# Reading a minibinder interface on a Campylobacterales acetyltransferase

The target was an acetyltransferase from Campylobacterales.

Target sequence: MKHIFVWVYSKIIIDIIAYTPTIVGDLLRKIYIKILSKSCGDNFVAHTGVQFFYPWRLSIGNNVSISRFTIVNSHSELIIKDNVMIGPNCNIMTANHGFKDISIPINVQLFTSNKLTINEDVWIGNGVVINSGSKEINIAKGIIIASNSVVNKFLDKEYSIYGGVPARFIKYRNNE

Starting minibinder sequence: MTIEDAIEEFLEELSKTAKTKQGRALAKEILEKVREARAKSKKSGGPLSPRANLRIVLMFAQMYLQIFQ

Predicted complex (target, then binder):
Amino acid sequence: MKHIFVWVYSKIIIDIIAYTPTIVGDLLRKIYIKILSKSCGDNFVAHTGVQFFYPWRLSIGNNVSISRFTIVNSHSELIIKDNVMIGPNCNIMTANHGFKDISIPINVQLFTSNKLTINEDVWIGNGVVINSGSKEINIAKGIIIASNSVVNKFLDKEYSIYGGVPARFIKYRNNE
Amino acid sequence: MTIEDAIEEFLEELSKTAKTKQGRALAKEILEKVREARAKSKKSGGPLSPRANLRIVLMFAQMYLQIFQ
């Protein structure tokens, strides 16, 4: 009985922070992350519907924006460096349920979880999935990840465009 | 009994009784963070600042939702 009241109040608080719209909500989410994250630089913005899981393992640099309804899960260390733009409806994940033990249901298996680093000047498009649950992922400086891509490994070509499922190198930003 | 005392007591219980190993480990991690914050406050000669209290409450709420979902 006591647990259900604590759960209800916790959910209400977190949902108010996540889903309050526009300027007021953006301020609430900024304050929330300034308080809870490992570190947060200047000019951070998280728009309506952005949800954070395990934010005490999240480090954010300067001039970072996260657009509507993106999920940010720092079950393992998640580093977002300066001048990163994350589009709407993304899933930025550092964990997966374990699934290898077929003798028990997936929902009771331990998470697998690894560090994710998003370096400076990265632009993540709409609906991108990045998941470091199975191995550490480093997204090199200046990368653009095209909308609706799935990233399941490091992307190491600086100042390039990646896209697809799974994401592959397409071209350098200053090339045709 | 302060809210910080209640939170510590609950976290200590969860660190032993939460259903999953990851839940127990998370509760232990948050308990250590709460204890560290309170220890620093005692050295400074005063109660936890309002910001430190809010951080503890918000960390607890986040952890609670992760364990009981």

All structures and binding outcomes here were predicted by computation, and none was measured in an experiment.

## Binder helix 3 and its neighbors on helix 2

The first candidate carried K21V+A61T. In the starting binder, K21 on helix 2 lay against target L110, and A61 on helix 3 against target S10. The candidate ranked about level with the start, which remained the current lead. V21 kept its contact and T61 also reached target I14, while new hydrogen bonds joined binder Q22 to the target's Q109 backbone and the binder's F68 backbone to target W7. The extra contacts brought no evident advantage.

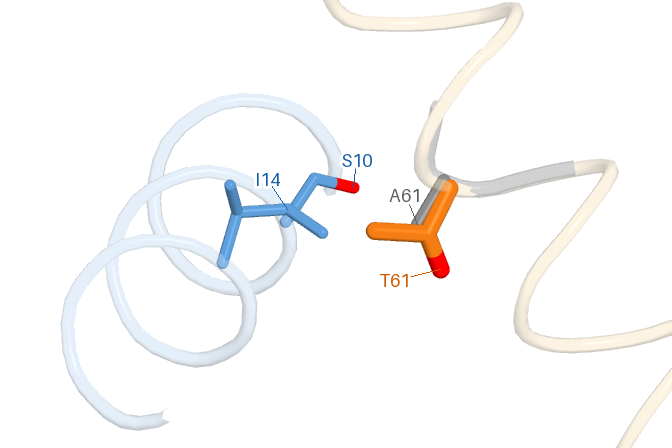
A61T is shown near target S10 and I14, with the old side chain in gray, the new one in orange and target residues in blue. The close-ups each come from a single predicted structure, whose polar contacts are dashed; a bond that most other predictions lack is treated as absent in the text.

L54F+L58I changed neighboring binder leucines: L54 had touched target I35, and L58 target Y32 and L36. The calculation disfavored the pair and could not place the binder reliably. The patch may have suited leucine's shape better than a ring or a branch close to the backbone, but either substitution could have been responsible.

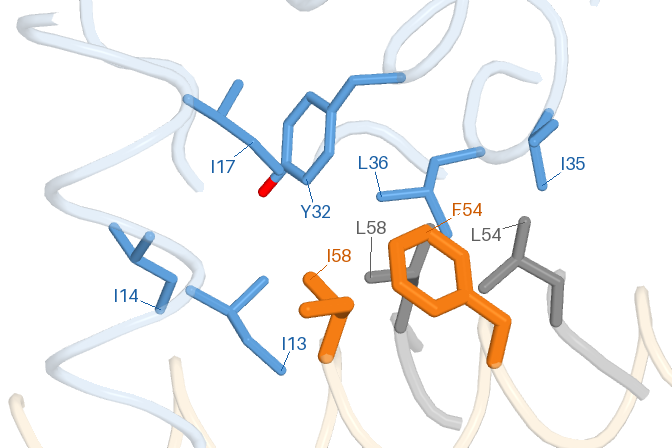
L54F+L58I is shown with target I13, I14, I17, Y32, I35 and L36.

Next came Q22E+Y64R. Binder Q22 had rested on target F111 and hydrogen-bonded to its backbone, while binder Y64 had hydrogen-bonded to target H3 and packed against H3, V6 and W7. This candidate ranked lower, with an uncertain binding position. Glutamate lacks glutamine's hydrogen-bond donor and arginine lacks tyrosine's ring, and either loss could have mattered.

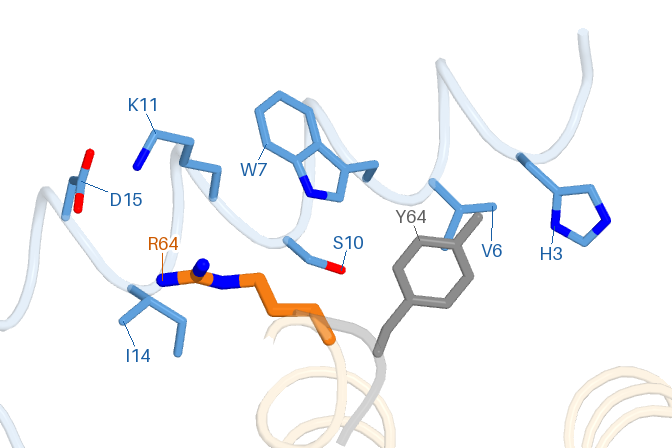
Y64R, laid onto the earlier design's pose, is shown with target H3, V6, W7, S10, K11, I14 and D15.

L65I altered a binder leucine that contacted target W7, S10, K11 and I14. The ranking hardly moved, and the current lead stayed. I65 lost W7, but binder F68 picked it up; binder L58 also reached target I35, and binder Q66 hydrogen-bonded to the target's Y54 backbone. The site apparently tolerated a differently shaped nonpolar side chain.

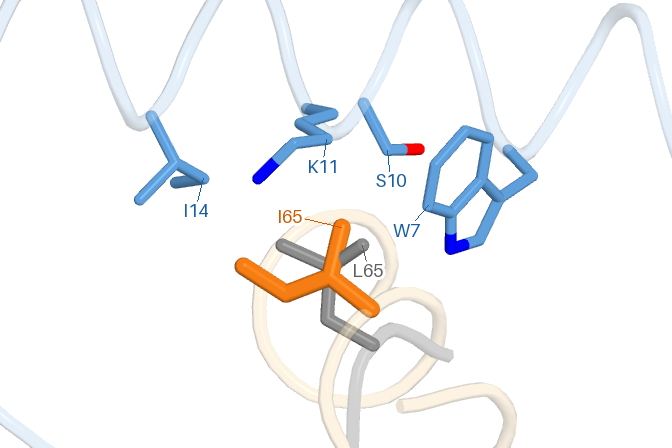
L65I is shown beside target W7, S10, K11 and I14.

Q22V+L65D replaced that same leucine along with the binder glutamine on target F111. It was disfavored, and no dependable complex emerged. Valine could not have kept glutamine's side-chain hydrogen bonding, and aspartate would have put a charge near nonpolar target W7 and I14. Both were plausible costs.

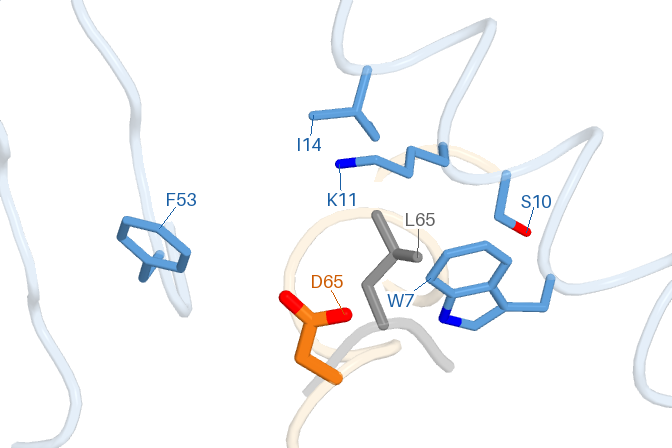
L65D, overlaid on the earlier design's pose, is shown with target W7, S10, K11, I14 and F53.

R51V+L65S again changed the leucine beside target K11, together with binder R51, which had hydrogen-bonded to the backbone of target K34. The result was roughly a tie, and neither substitution was kept. V51 made no consistent target contact, and S65 touched only K11. Binder Q22 and Q66 gained hydrogen bonds to the target backbone, and binder L58 reached target I35. Either these gains compensated or the lost contacts had contributed little.

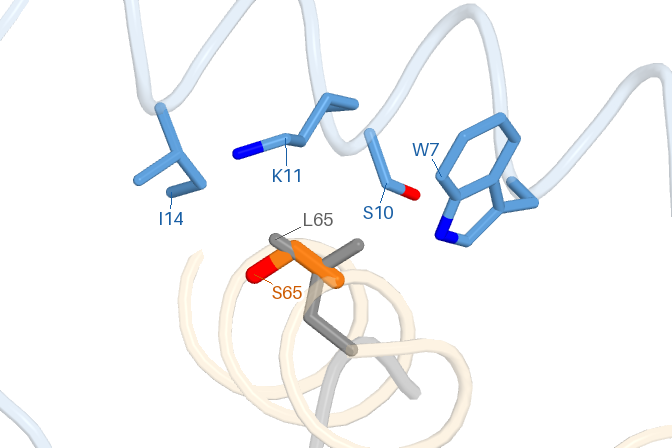
L65S is shown near target W7, S10, K11 and I14.

F10H+L58A involved binder F10 on helix 1, which had only grazed target H3, and the leucine against target Y32 and L36. The candidate ranked lower, and its placement was too uncertain to assign contacts. Alanine may have left that hydrophobic patch underfilled, although an effect of the histidine could not be excluded.

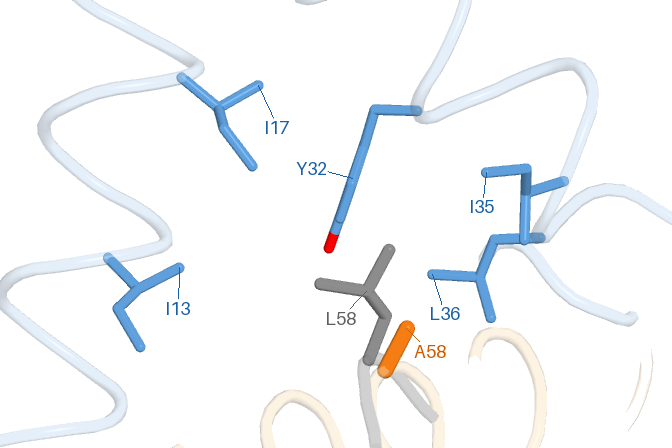
L58A is shown with target I13, I17, Y32, I35 and L36.

## The target's F52–W56 stretch and first helix

Q62W+Y64W replaced the binder tyrosine on target H3, V6 and W7, as well as binder Q62. That glutamine had packed against target I14, P55 and W56 and hydrogen-bonded to Y32 and the F52 backbone. The calculation disfavored the candidate and settled on no reliable arrangement. The large rings may have crowded the interface or disrupted its hydrogen bonds.

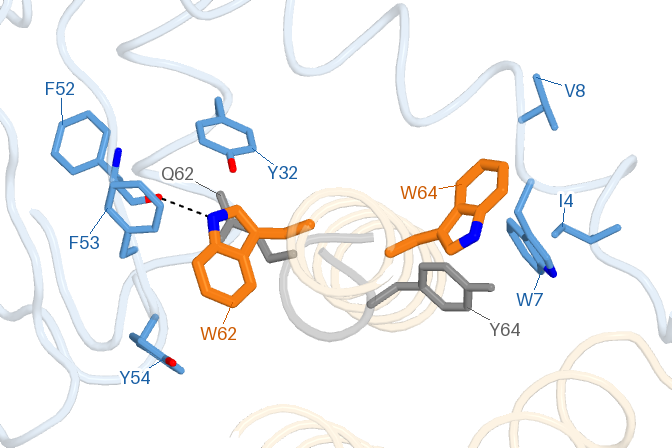
Q62W+Y64W is shown with target I4, W7, V8, Y32, F52, F53 and Y54.

Q66V changed a binder glutamine that lay on target F53 and Y54 and hydrogen-bonded to Y54. It ranked about the same and was not carried forward. V66 kept only the packing against Y54, while binder Q22 reached target L110 and the binder's F68 backbone hydrogen-bonded to target W7. The hydrogen bond from position 66 therefore seemed dispensable.

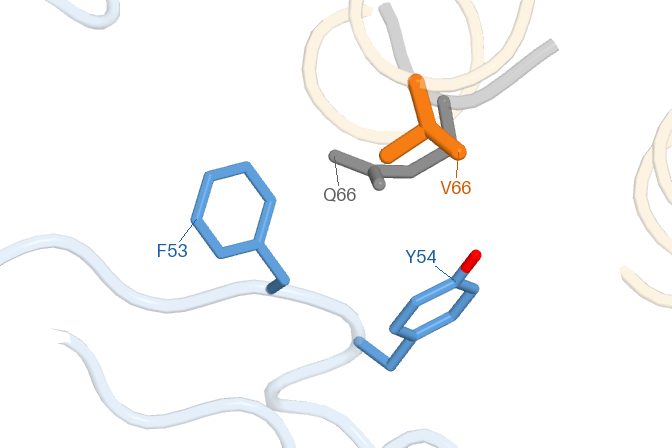
Q66V is shown beside target F53 and Y54.

Q66W put tryptophan in place of the same glutamine, next to target F53 and Y54. It ranked lower and gave no trustworthy docking position. Because valine had been tolerated, bulk was a likelier cause than the loss of the amide.

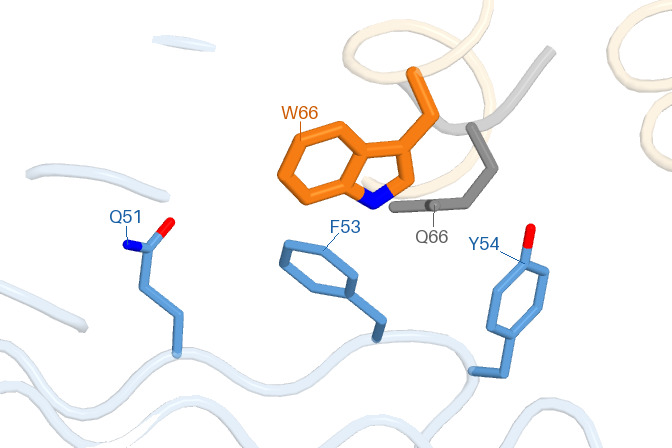
Q66W is shown near target Q51, F53 and Y54.

F10R+Y64F altered binder residues around target H3, which F10 had brushed and Y64 had hydrogen-bonded to. The calculation was essentially indifferent, leaving the start as the current lead. F64 lost the hydrogen bonds but still covered target H3, V6 and W7. Binder R10 now packed against H3 and hydrogen-bonded to it, and the binder's F68 backbone bonded to target W7. The ring at 64 may have mattered more than its hydroxyl, unless R10 had made up the loss.

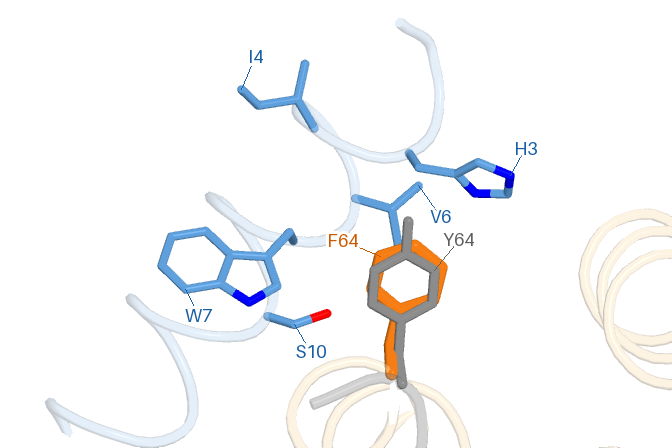
Y64F is shown with target H3, I4, V6, W7 and S10.

Q62N removed one carbon from the binder side chain that hydrogen-bonded to target Y32 and the F52 backbone. The calculation favored it, and it became the current lead. N62 kept those bonds, added another to the target's Y54 backbone, and stayed against P55 and W56 while giving up I14. Hydrogen bonds depend on distance and angle, so the shorter amide probably matched this stretch of backbone better.

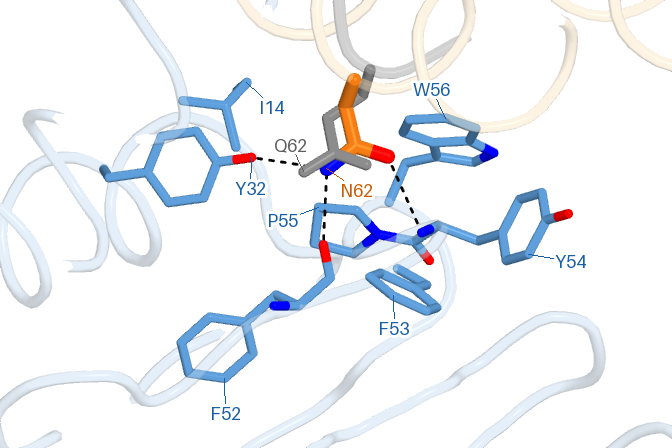
Q62N is shown among target I14, Y32, F52, F53, Y54, P55 and W56.

## The target's V108–F111 segment

Q22N+M63A was built on the design carrying N62. There, binder Q22 simply rested on target F111, and binder M63 made marginal contact with target W56. The candidate ranked higher, and both substitutions were kept. N22 hydrogen-bonded to the backbone of target Q109 and F111 and packed against L110 and F111, while A63 remained peripheral. Binder F10 and L14 also gained contacts with target K2 and H3, respectively. A better-placed amide was a plausible reason, but its effect was not separated from that of M63A.

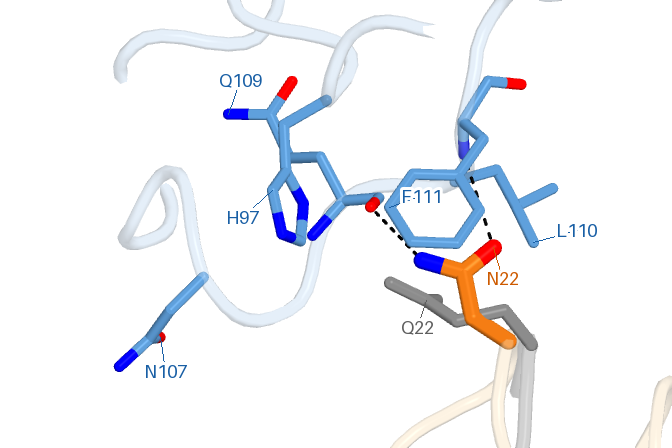
Q22N is shown with target H97, N107, Q109, L110 and F111.

K21P+F68I replaced the binder lysine on target L110 and the binder phenylalanine that now lay on target W7. The pair was favored and took over as the current lead. P21 touched target V108 as well as L110, I68 stayed on W7, and binder K33 regained target W56. Binder M59, Y64 and L65 lost packing against target L36, H3 and W7, respectively. Proline's rigid, nonpolar ring often fits near the beginning of a helix and may have suited this hydrophobic loop, though I68 could also have contributed.

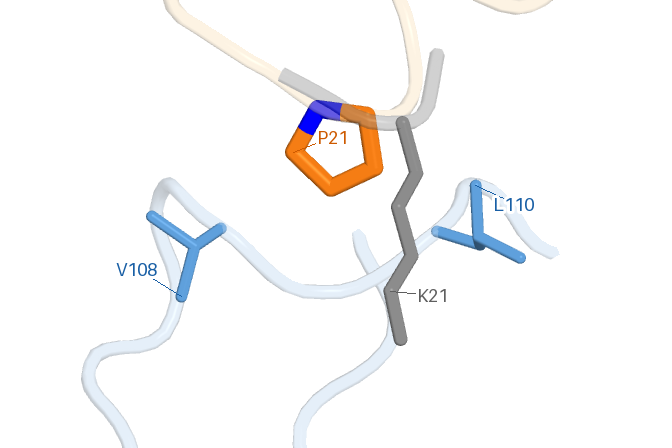
K21P is shown beside target V108 and L110.

## The target's Y32–L36 patch

L58D changed the binder leucine that, in the current lead, sat against target Y32, I35 and L36. It ranked far lower and was dropped. D58 hydrogen-bonded to Y32 and still touched Y32 and L36, but no longer I35. Among other shifts, binder E29 and R51 lost hydrogen bonds to target W56 and the K34 backbone, respectively. Removing water from a charged group among nonpolar side chains probably cost much more than the new hydrogen bond returned.

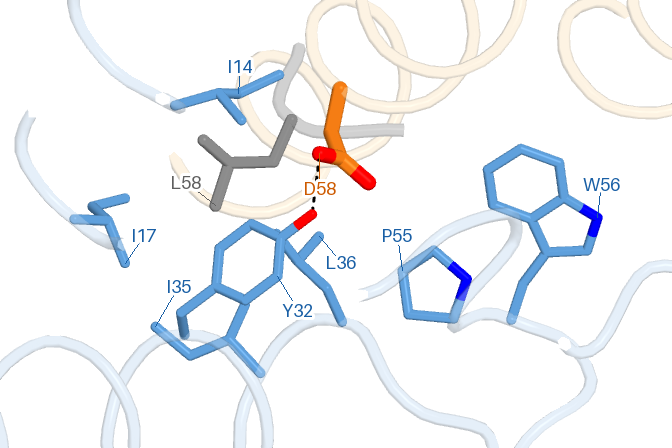
L58D is shown with target I14, I17, Y32, I35, L36, P55 and W56.

## The whole interface

The best design carried K21P+Q22N+Q62N+M63A+F68I. It ranked far higher than the start, and its interface was predicted with confidence.

Final minibinder sequence: MTIEDAIEEFLEELSKTAKTPNGRALAKEILEKVREARAKSKKSGGPLSPRANLRIVLMFANAYLQIIQ

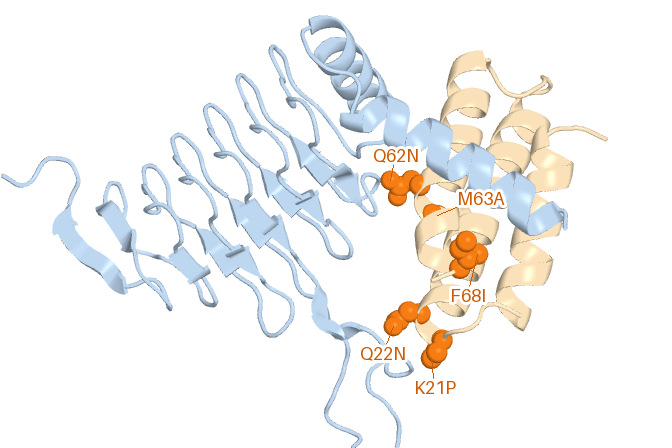
The final complex is shown with the target in pale blue, the binder in pale orange and the side chains that differ from the start as orange spheres.

The predictions favored an interface carried mainly by binder helix 3. The clearest preferences, each isolated by a single substitution, were asparagine at 62, hydrogen-bonding to target Y32 and the F52 and Y54 backbone, and leucine over aspartate at 58, against target Y32, I35 and L36. Paired substitutions suggested keeping an aromatic ring of modest size at binder position 64, over target V6 and W7.

On binder helix 2, the favored designs offered proline at 21 to the target's nonpolar loop and asparagine at 22 to the adjoining backbone, although each arrived with another substitution. Binder L26, I30 and E29 supplied packing against target Y54 and W56 and a salt bridge to target R57, but were never varied.

Binder positions 51, 61 and 65 appeared more forgiving, and 66 accepted valine. The predictions argued against aspartate at 58 and tryptophan at 66. Less certainly, they also argued against shrinking 58, enlarging 62, or placing a charge at 64 or 65.